# A nanobody against the CS domain of dynein axonemal assembly factor 4

A phenylalanine on one of the target's β-strands marked this site, with three nanobody side chains gathered around its ring. The target was the CS domain of chimpanzee dynein axonemal assembly factor 4. All structures and binding outcomes here came from computed models of the complex, not from measurements.

Target sequence: LQVSDYSWQQTKTAVFLSLPLKGVCVRDTDVFCMENYLKVNFPPFLFEAFLYAPIDDESSKAKIGNDTIVFTLYKKEAAMWETLS

Starting nanobody: EVQLLESGGGEVQPGGSLRLSCAASGFTFSDYSMSWYRQAPGKQREWVSTILRSGFIVYAESVKGRFTISRDNAKNTLYLQMSSLRAEDTAVYYCAAGREYREDGEIYLGSKADYWGQGTLVTVKP

Predicted structure:
Amino acid sequence: LQVSDYSWQQTKTAVFLSLPLKGVCVRDTDVFCMENYLKVNFPPFLFEAFLYAPIDDESSKAKIGNDTIVFTLYKKEAAMWETLS
Amino acid sequence: EVQLLESGGGEVQPGGSLRLSCAASGFTFSDYSMSWYRQAPGKQREWVSTILRSGFIVYAESVKGRFTISRDNAKNTLYLQMSSLRAEDTAVYYCAAGREYREDGEIYLGSKADYWGQGTLVTVKP
């Protein structure tokens, strides 16, 4: 199942993306990230985004809170994105 | 000592198939995400596919539907089954291992590889 109930905010240098885990345990969650791509697998759910512009995936992080993952994605080029994807 | 040793490269006609292997030693194979990368002459190294320790698989769009990544944790071996090969697939293929970092409440992103193999050459004749 693809997830659409995420939210995001940004600055010129970072994207903050919140993804509800829908009761799925953190240990059952897979995160894969590249410069232009984020995929989060938390069966039966899936989140996939082909990012609007490149990020510095090596410096970017996720924090897991109570039933959410919050991503901090640092942009390679400082700019406001028109869309997440 | 960590070693990643690729094999299975060679020459093939367009439309052909090859299976690459990567034998790993010196680390706990089942704790690592395993990836294939490739580098064509004069080009930057390009990510091909990753299989996470959970078995979750991701492919680059350029190879999706043609390549199949797999791992055998009992044999400490990573595989890449390549089909429908094209001239643009010609490259040195590298095996890479990256530890999946998880701390309480944090996940570090990125496909950072801790270890790299020497590479195996795949040539698809024009």
């Amino acid at each position: 199942l693809q997830v659409s109930d995420y939210s995001w905010q940004q600055t010129k240098t970072a994207v903050f993306l919140s993804l509800p885990l829908k009761g799925v345990c953190v240990r059952d969650t897979d995160v894969f990230c590249m410069e232009n791509y984020l995929k989060v697998n938390f069966p039966p759910f899936l989140f996939e985004a082909f990012l609007y512009a490149p990020i510095d995936d090596e410096s970017s992080k996720a924090k897991i809170g109570n039933d959410t993952i919050v991503f901090t994605l640092y942009k390679k080029e400082a700019a406001m994105w028109e869309t997440l994807s | 000592e960590v070693q990643l040793l690729e094999s299975g490269g060679g020459e093939v006609q367009p439309g052909g198939s090859l299976r690459l292997s990567c034998a790993a030693s010196g680390f706990t194979f089942s704790d690592y995400s395993m990836s294939w990368y490739r580098q064509a002459p004069g080009k930057q190294r390009e990510w091909v596919s990753t299989i996470l320790r959970s078995g979750f698989i991701v492919y680059a769009e350029s190879v999706k539907g043609r390549f199949t990544i797999s791992r055998d944790n009992a044999k400490n071996t990573l595989y890449l089954q390549m089909s429908s090969l094209r001239a643009e697939d010609t490259a040195v293929y590298y095996c890479a291992a990256g530890r999946e970092y998880r701390e309480d409440g944090e996940i570090y992103l990125g496909s950072k590889a801790d270890y790299w193999g020497q590479g195996t050459l795949v040539t698809v004749k024009p």

Numbering ran sequentially along each chain, not by an antibody scheme. The starting interface had two parts. In one, the binder's framework residue W47 and CDR2 residues T50 and V58 surrounded target F32, while binder L52, S54 and F56 met target D30. In the other, CDR3 made backbone hydrogen bonds along the target from D57 to I64, and its L109 rested against target C33, S60, K61 and F71.

## CDR2 and the CDR3 backbone

The first variant, L52F+S54Y+G105D+I107L, was predicted to weaken binding greatly. Originally, binder L52 lay against target D30 and S54 hydrogen-bonded to it, while G105 and I107 paired with the backbone of target I64 and A62. The variant could not be placed reliably on the target. Two new aromatic rings may have crowded D30, but no single mutation could be blamed.

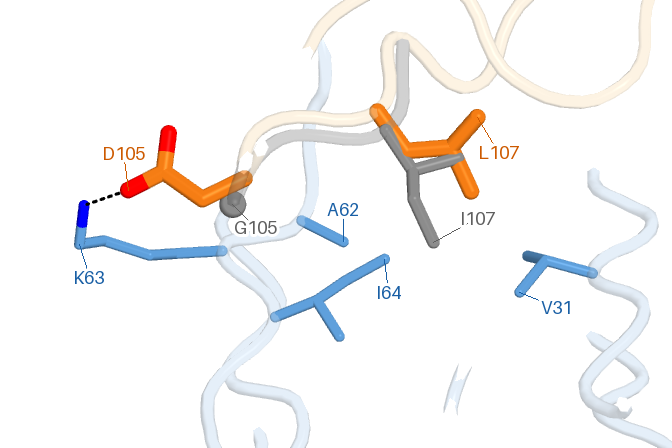
Binder I107L and G105D near target V31, A62, K63 and I64, with old side chains gray, new ones orange and target residues blue. The close-ups each come from a single predicted structure, whose polar contacts are dashed; the text follows the consensus of the predictions, so the two can differ.

## The acidic helix and the CDR2 face

With G98R alone, computed binding went up sharply. The CDR3 glycine had made no lasting contact, whereas arginine formed a salt bridge with E58 in a target helix. Binder S111 also gained a backbone hydrogen bond to E58. The long, positive side chain probably both complemented the acid and steadied the neighboring loop. This variant became the working design.

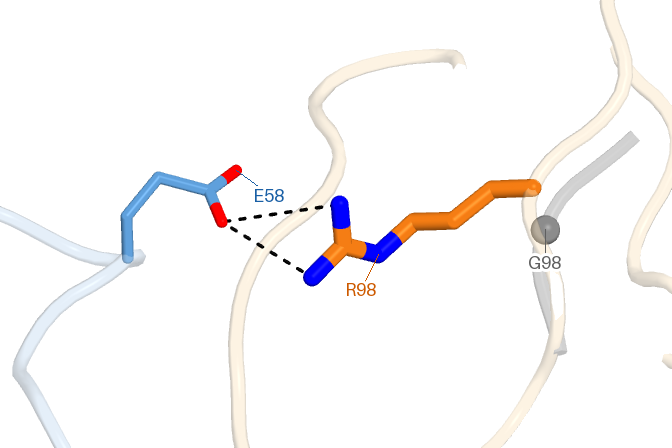
Binder G98R beside target E58.

L52F+R98G+G110L+S111T was strongly disfavored by the calculation. It removed the arginine that paired with target E58 and altered S111, whose backbone bonded to target D57 and E58. Binder G110 had only grazed that helix, yet leucine there may have lacked room or the needed backbone flexibility. No dependable model of the complex emerged to separate these effects.

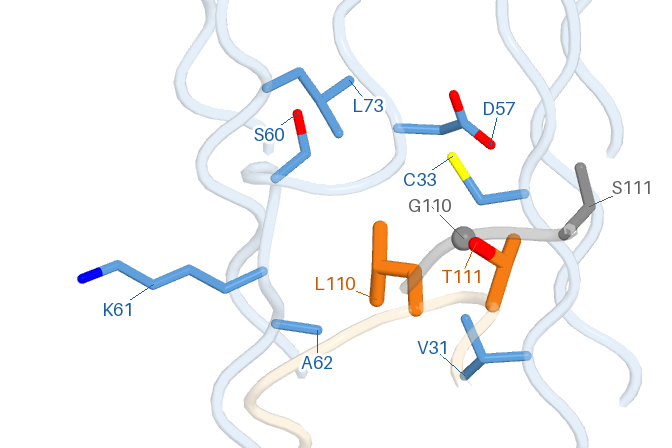
Binder S111T and G110L with target residues including C33, D57, S60 and K61.

Computed binding also fell steeply with S54N+F56Y+V58I+G110R. In the working design, binder S54 bonded to target D30, F56 covered target D30, K39 and N41, and V58 touched target F32 and Y37. The CDR2 mutations were chemically modest, which made G110R a plausible suspect, but the variant's placement was too uncertain to show new contacts.

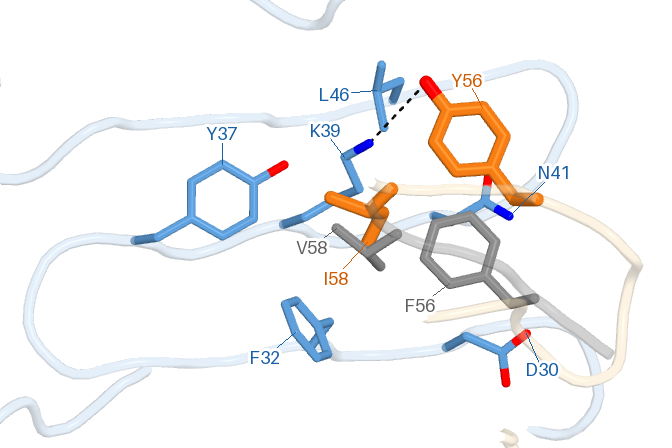
Binder F56Y and V58I with target D30, F32, Y37, K39, N41 and L46.

R53I+R98G was predicted to weaken binding. Binder position 53 had no stable contact with either side chain. Returning position 98 to glycine removed the salt bridge to target E58, and the backbone bonds from binder S111 and K112 to E58 disappeared too, as did the bond from R102 to target T29. A new salt bridge between binder E106 and target K61 did not compensate. Given the effect of G98R alone, losing R98 was the likely cause.

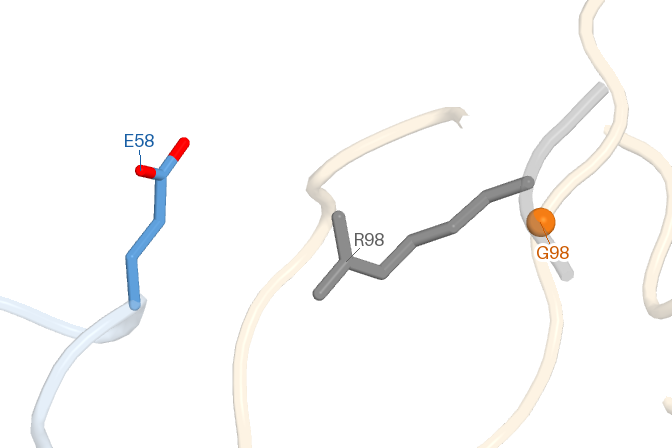
Binder R98G beside target E58.

The calculation disfavored G105D+S111R. Binder D105 kept the backbone bond to target I64. R111 reached target F32 and still bonded to E58, but no longer to D57. Meanwhile, binder R98 lost its salt bridge and K112 its packing against target E58. Another positive charge near the acidic helix thus seemed to disturb the existing arrangement, although G105D may have contributed.

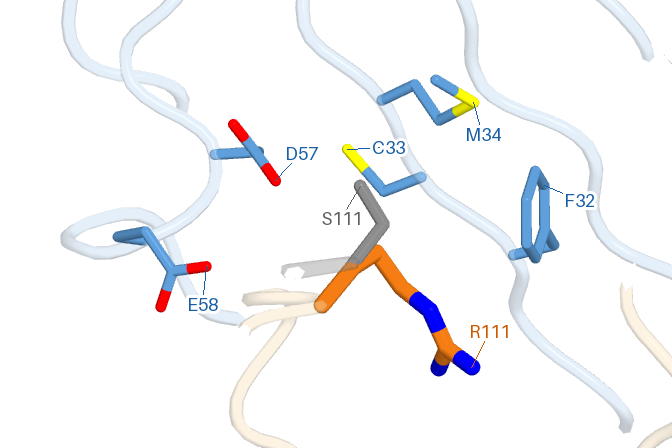
Binder S111R with target F32, C33, M34, D57 and E58.

## CDR3 along the target's strands

R53S+E106I raised computed binding, and both mutations entered the working design. Binder position 53 still made no steady contact. At position 106, glutamate had brushed target A62, and isoleucine brushed K61 and A62. These contacts explained little. A β-branched residue may have suited the extended backbone there, but neither mutation was tested alone.

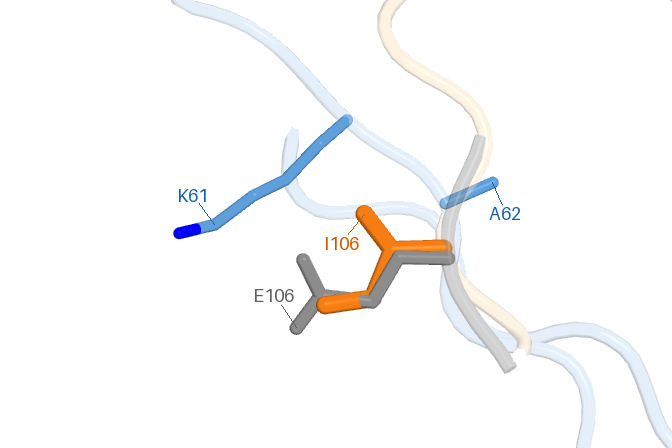
Binder E106I near target K61 and A62.

The single mutation L109Q sent computed binding far down. Leucine had nestled among target C33, S60, K61 and F71. With glutamine the binder shifted, so that residue 109 lay against target F32 and paired with the backbone of V31 and C33. Other contacts formed, but binder R102 lost its bonds to target V26 and T29, and G105 its bond to target I64. A polar amide apparently could not replace the hydrophobic side chain that held the loop in register.

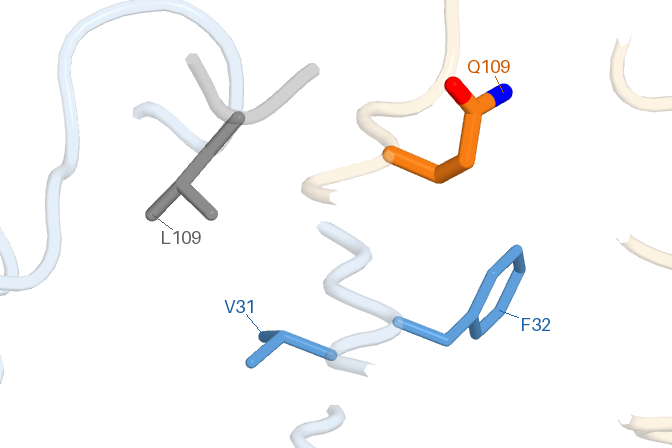
Binder L109Q near target V31 and F32, with the old binder laid onto the new pose.

L109F+G110S was predicted to weaken binding severely. Phenylalanine stayed in the leucine's site and additionally touched target V31, D57 and A62. However, serine lost the backbone bond from G110 to target D57, and binder R98, S111 and K112 all lost polar links to target E58. Extra bulk at either position may have displaced the loop from the helix, at a cost that broader packing did not repay.

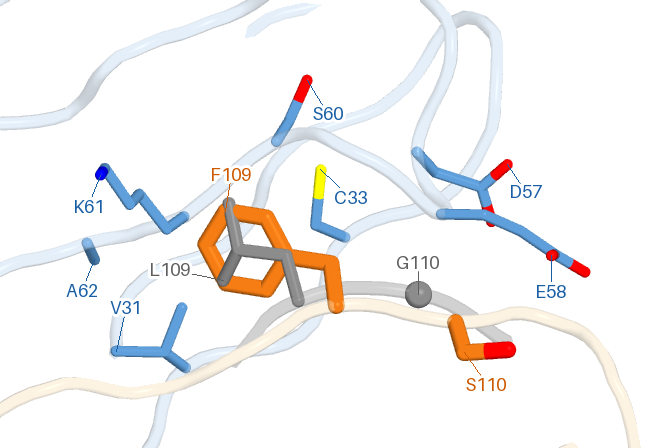
Binder L109F and G110S with target residues including C33, D57, E58 and S60.

## The sheet around target D30 and F32, and the adjoining CDR3 site

F56W+D104G left computed binding essentially unchanged and was not carried forward. Tryptophan kept the contacts with target D30, K39 and N41 and added F32. In exchange, binder V58 lost contact with target Y37 and K39, and I107 with target V31, so gains and losses may have canceled. Binder position 104 had no regular contact before or after.

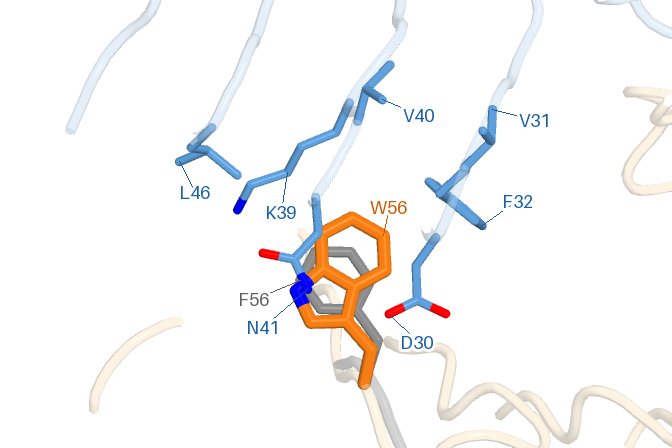
Binder F56W with target residues including D30, F32, K39 and N41.

S54N+L109D was heavily disfavored, and no trustworthy binding geometry was found. The mutations replaced the serine bonded to target D30 and the leucine next to target C33 and F71. Burying a carboxylate is costly, especially near acids such as target D57 and E58. Together with the L109Q result, this pointed to L109D, without clearing S54N.

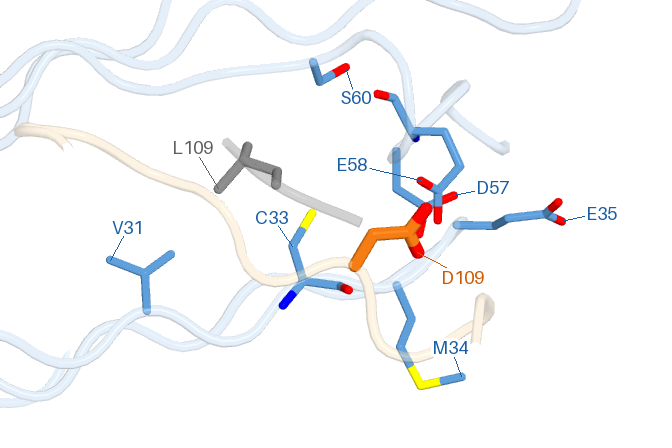
Binder L109D, laid onto the earlier design's pose, near target residues including C33, D57, E58 and S60.

S33A+F56W+I57P+A113P was predicted to strengthen binding and became the working design. Binder W56 again added target F32, and V58 again lost target K39, but this time kept Y37. Binder S111 gained a hydrogen bond to the backbone of target C33. The other mutated positions made no steady contacts. Because F56W had brought no net gain alongside D104G, the benefit may have depended on the prolines or the alanine shaping the loops.

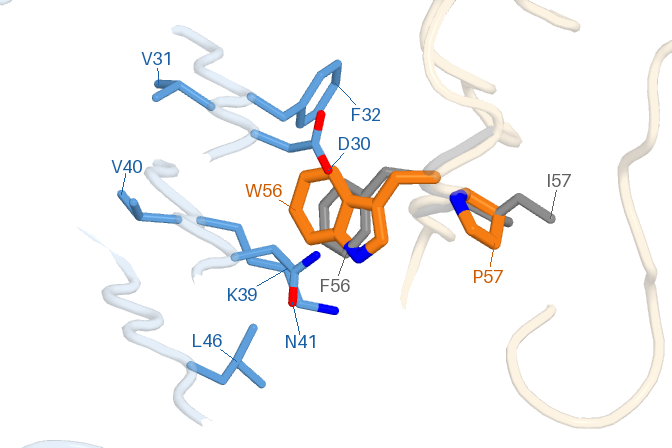
Binder F56W and I57P with target residues including D30, F32, K39 and N41.

With T50I+L52F+W56I+K112R, computed binding dropped sharply. Binder I50 still met target F32, and F52 spread from target D30 onto V31 and F32. But I56 only skimmed target D30 and N41, and R112 kept its backbone bond to target E58 without the packing. Binder V58 and E61 lost contact with target Y37 and F50, respectively, and binder E100 approached the like-charged target D30. Losing the ring at 56 and crowding position 52 were both plausible causes.

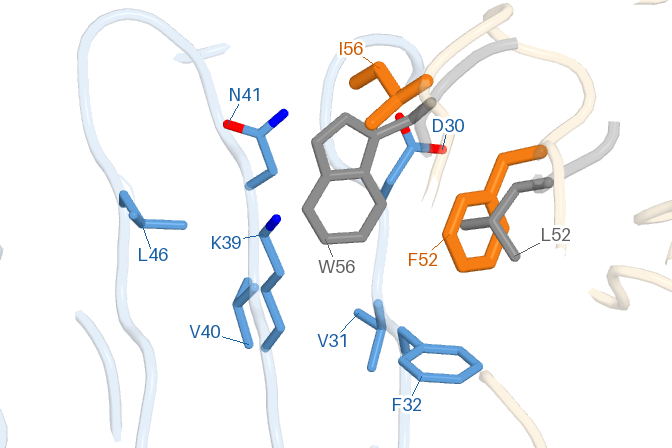
Binder W56I and L52F with target residues including D30, V31, F32 and N41.

The calculation favored W56Y+Y101R, and the working design took up both. Tyrosine gave up target F32 but still covered D30, K39 and N41, and it added a hydrogen bond to K39. A ring carrying a hydroxyl seemed well matched to this polar patch. Binder position 101 made no persistent contact in either form, although an indirect contribution from arginine remained possible.

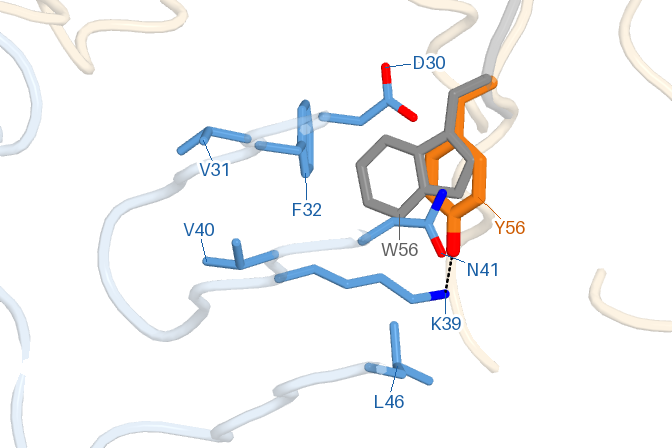
Binder W56Y with target residues including D30, F32, K39 and N41.

## CDR3 between target V26 and I64

Y56W+R102L+L109Y+G110P was predicted to weaken binding by a wide margin. Binder W56 regained target F32 but lost the hydrogen bond to K39, and leucine could not replace the bonds from R102 to target V26 and T29. Binder Y109 moved to target V31, F32 and C33, as glutamine had. P110, lacking a backbone NH, rested on target D57 and E58 without glycine's hydrogen bond, while S111 lost bonds to target C33 and E58. Several anchors had gone at once, so their shares could not be separated.

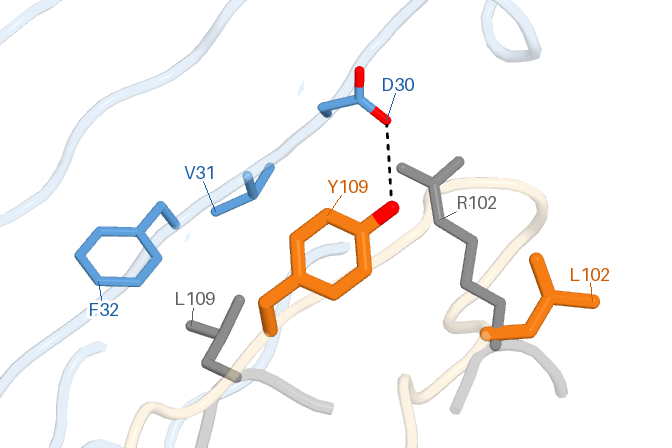
Binder L109Y and R102L near target D30, V31 and F32, with the old binder laid onto the new pose.

G105R+L109I made no appreciable difference to computed binding, and the working design stood. Binder R105 kept the backbone pairing with target I64 and added packing and another hydrogen bond there. I109 retained the leucine's neighbors and reached target V31, but lost the backbone bond to target S60. The site appeared to tolerate a similar aliphatic side chain, though a gain at one position could have hidden a loss at the other.

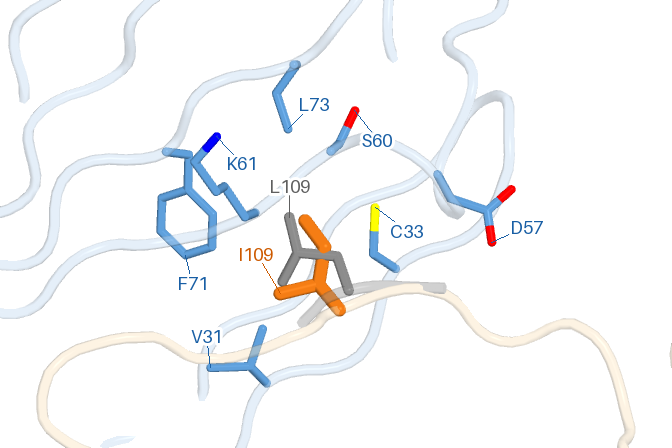
Binder L109I with target residues including V31, C33, S60, K61 and F71.

## The whole interface

The best design was the one reached with W56Y+Y101R. Relative to the start it carried S33A+R53S+F56Y+I57P+G98R+Y101R+E106I+A113P. Its predicted binding was far stronger, and its interface was modeled with confidence.

Final sequence: EVQLLESGGGEVQPGGSLRLSCAASGFTFSDYAMSWYRQAPGKQREWVSTILSSGYPVYAESVKGRFTISRDNAKNTLYLQMSSLRAEDTAVYYCAARRERREDGIIYLGSKPDYWGQGTLVTVKP

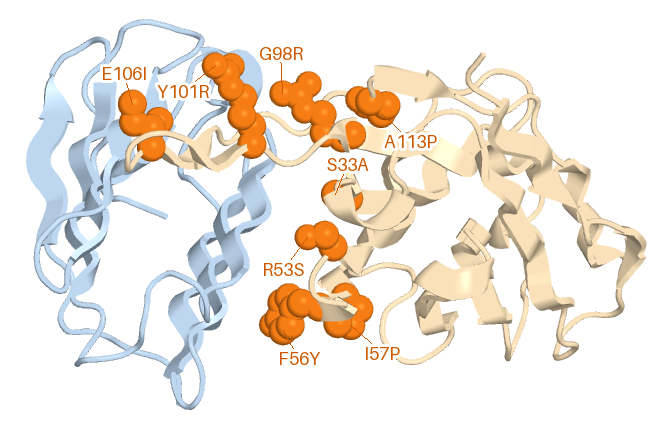
The final complex, with the target pale blue, the binder pale orange and side chains that differ from the start as orange spheres.

In CDR3, the predictions most clearly favored arginine at binder position 98, paired with target E58, and a medium-sized aliphatic residue at 109, against target C33 and F71. The favored designs also kept R102 bonded to the target's V26 and T29, backbone pairing with target A62 and I64, and binder G110, S111 and K112 along the acidic helix.

On the neighboring sheet, they kept binder W47, T50 and V58 around target F32, and L52 and S54 at target D30. Binder position 56 appeared to need an aromatic ring, with tyrosine also bonding to target K39. Isoleucine at 106 and prolines at 57 and 113 were favored only within combinations.

The clearest thing to avoid was a polar side chain at binder position 109. Charged or aromatic residues there, any tested replacement of G110, phenylalanine at 52 and larger residues at 54 appeared only in strongly disfavored variants, though always with other mutations. Added contacts did not raise computed binding when they came at the expense of the links to target E58.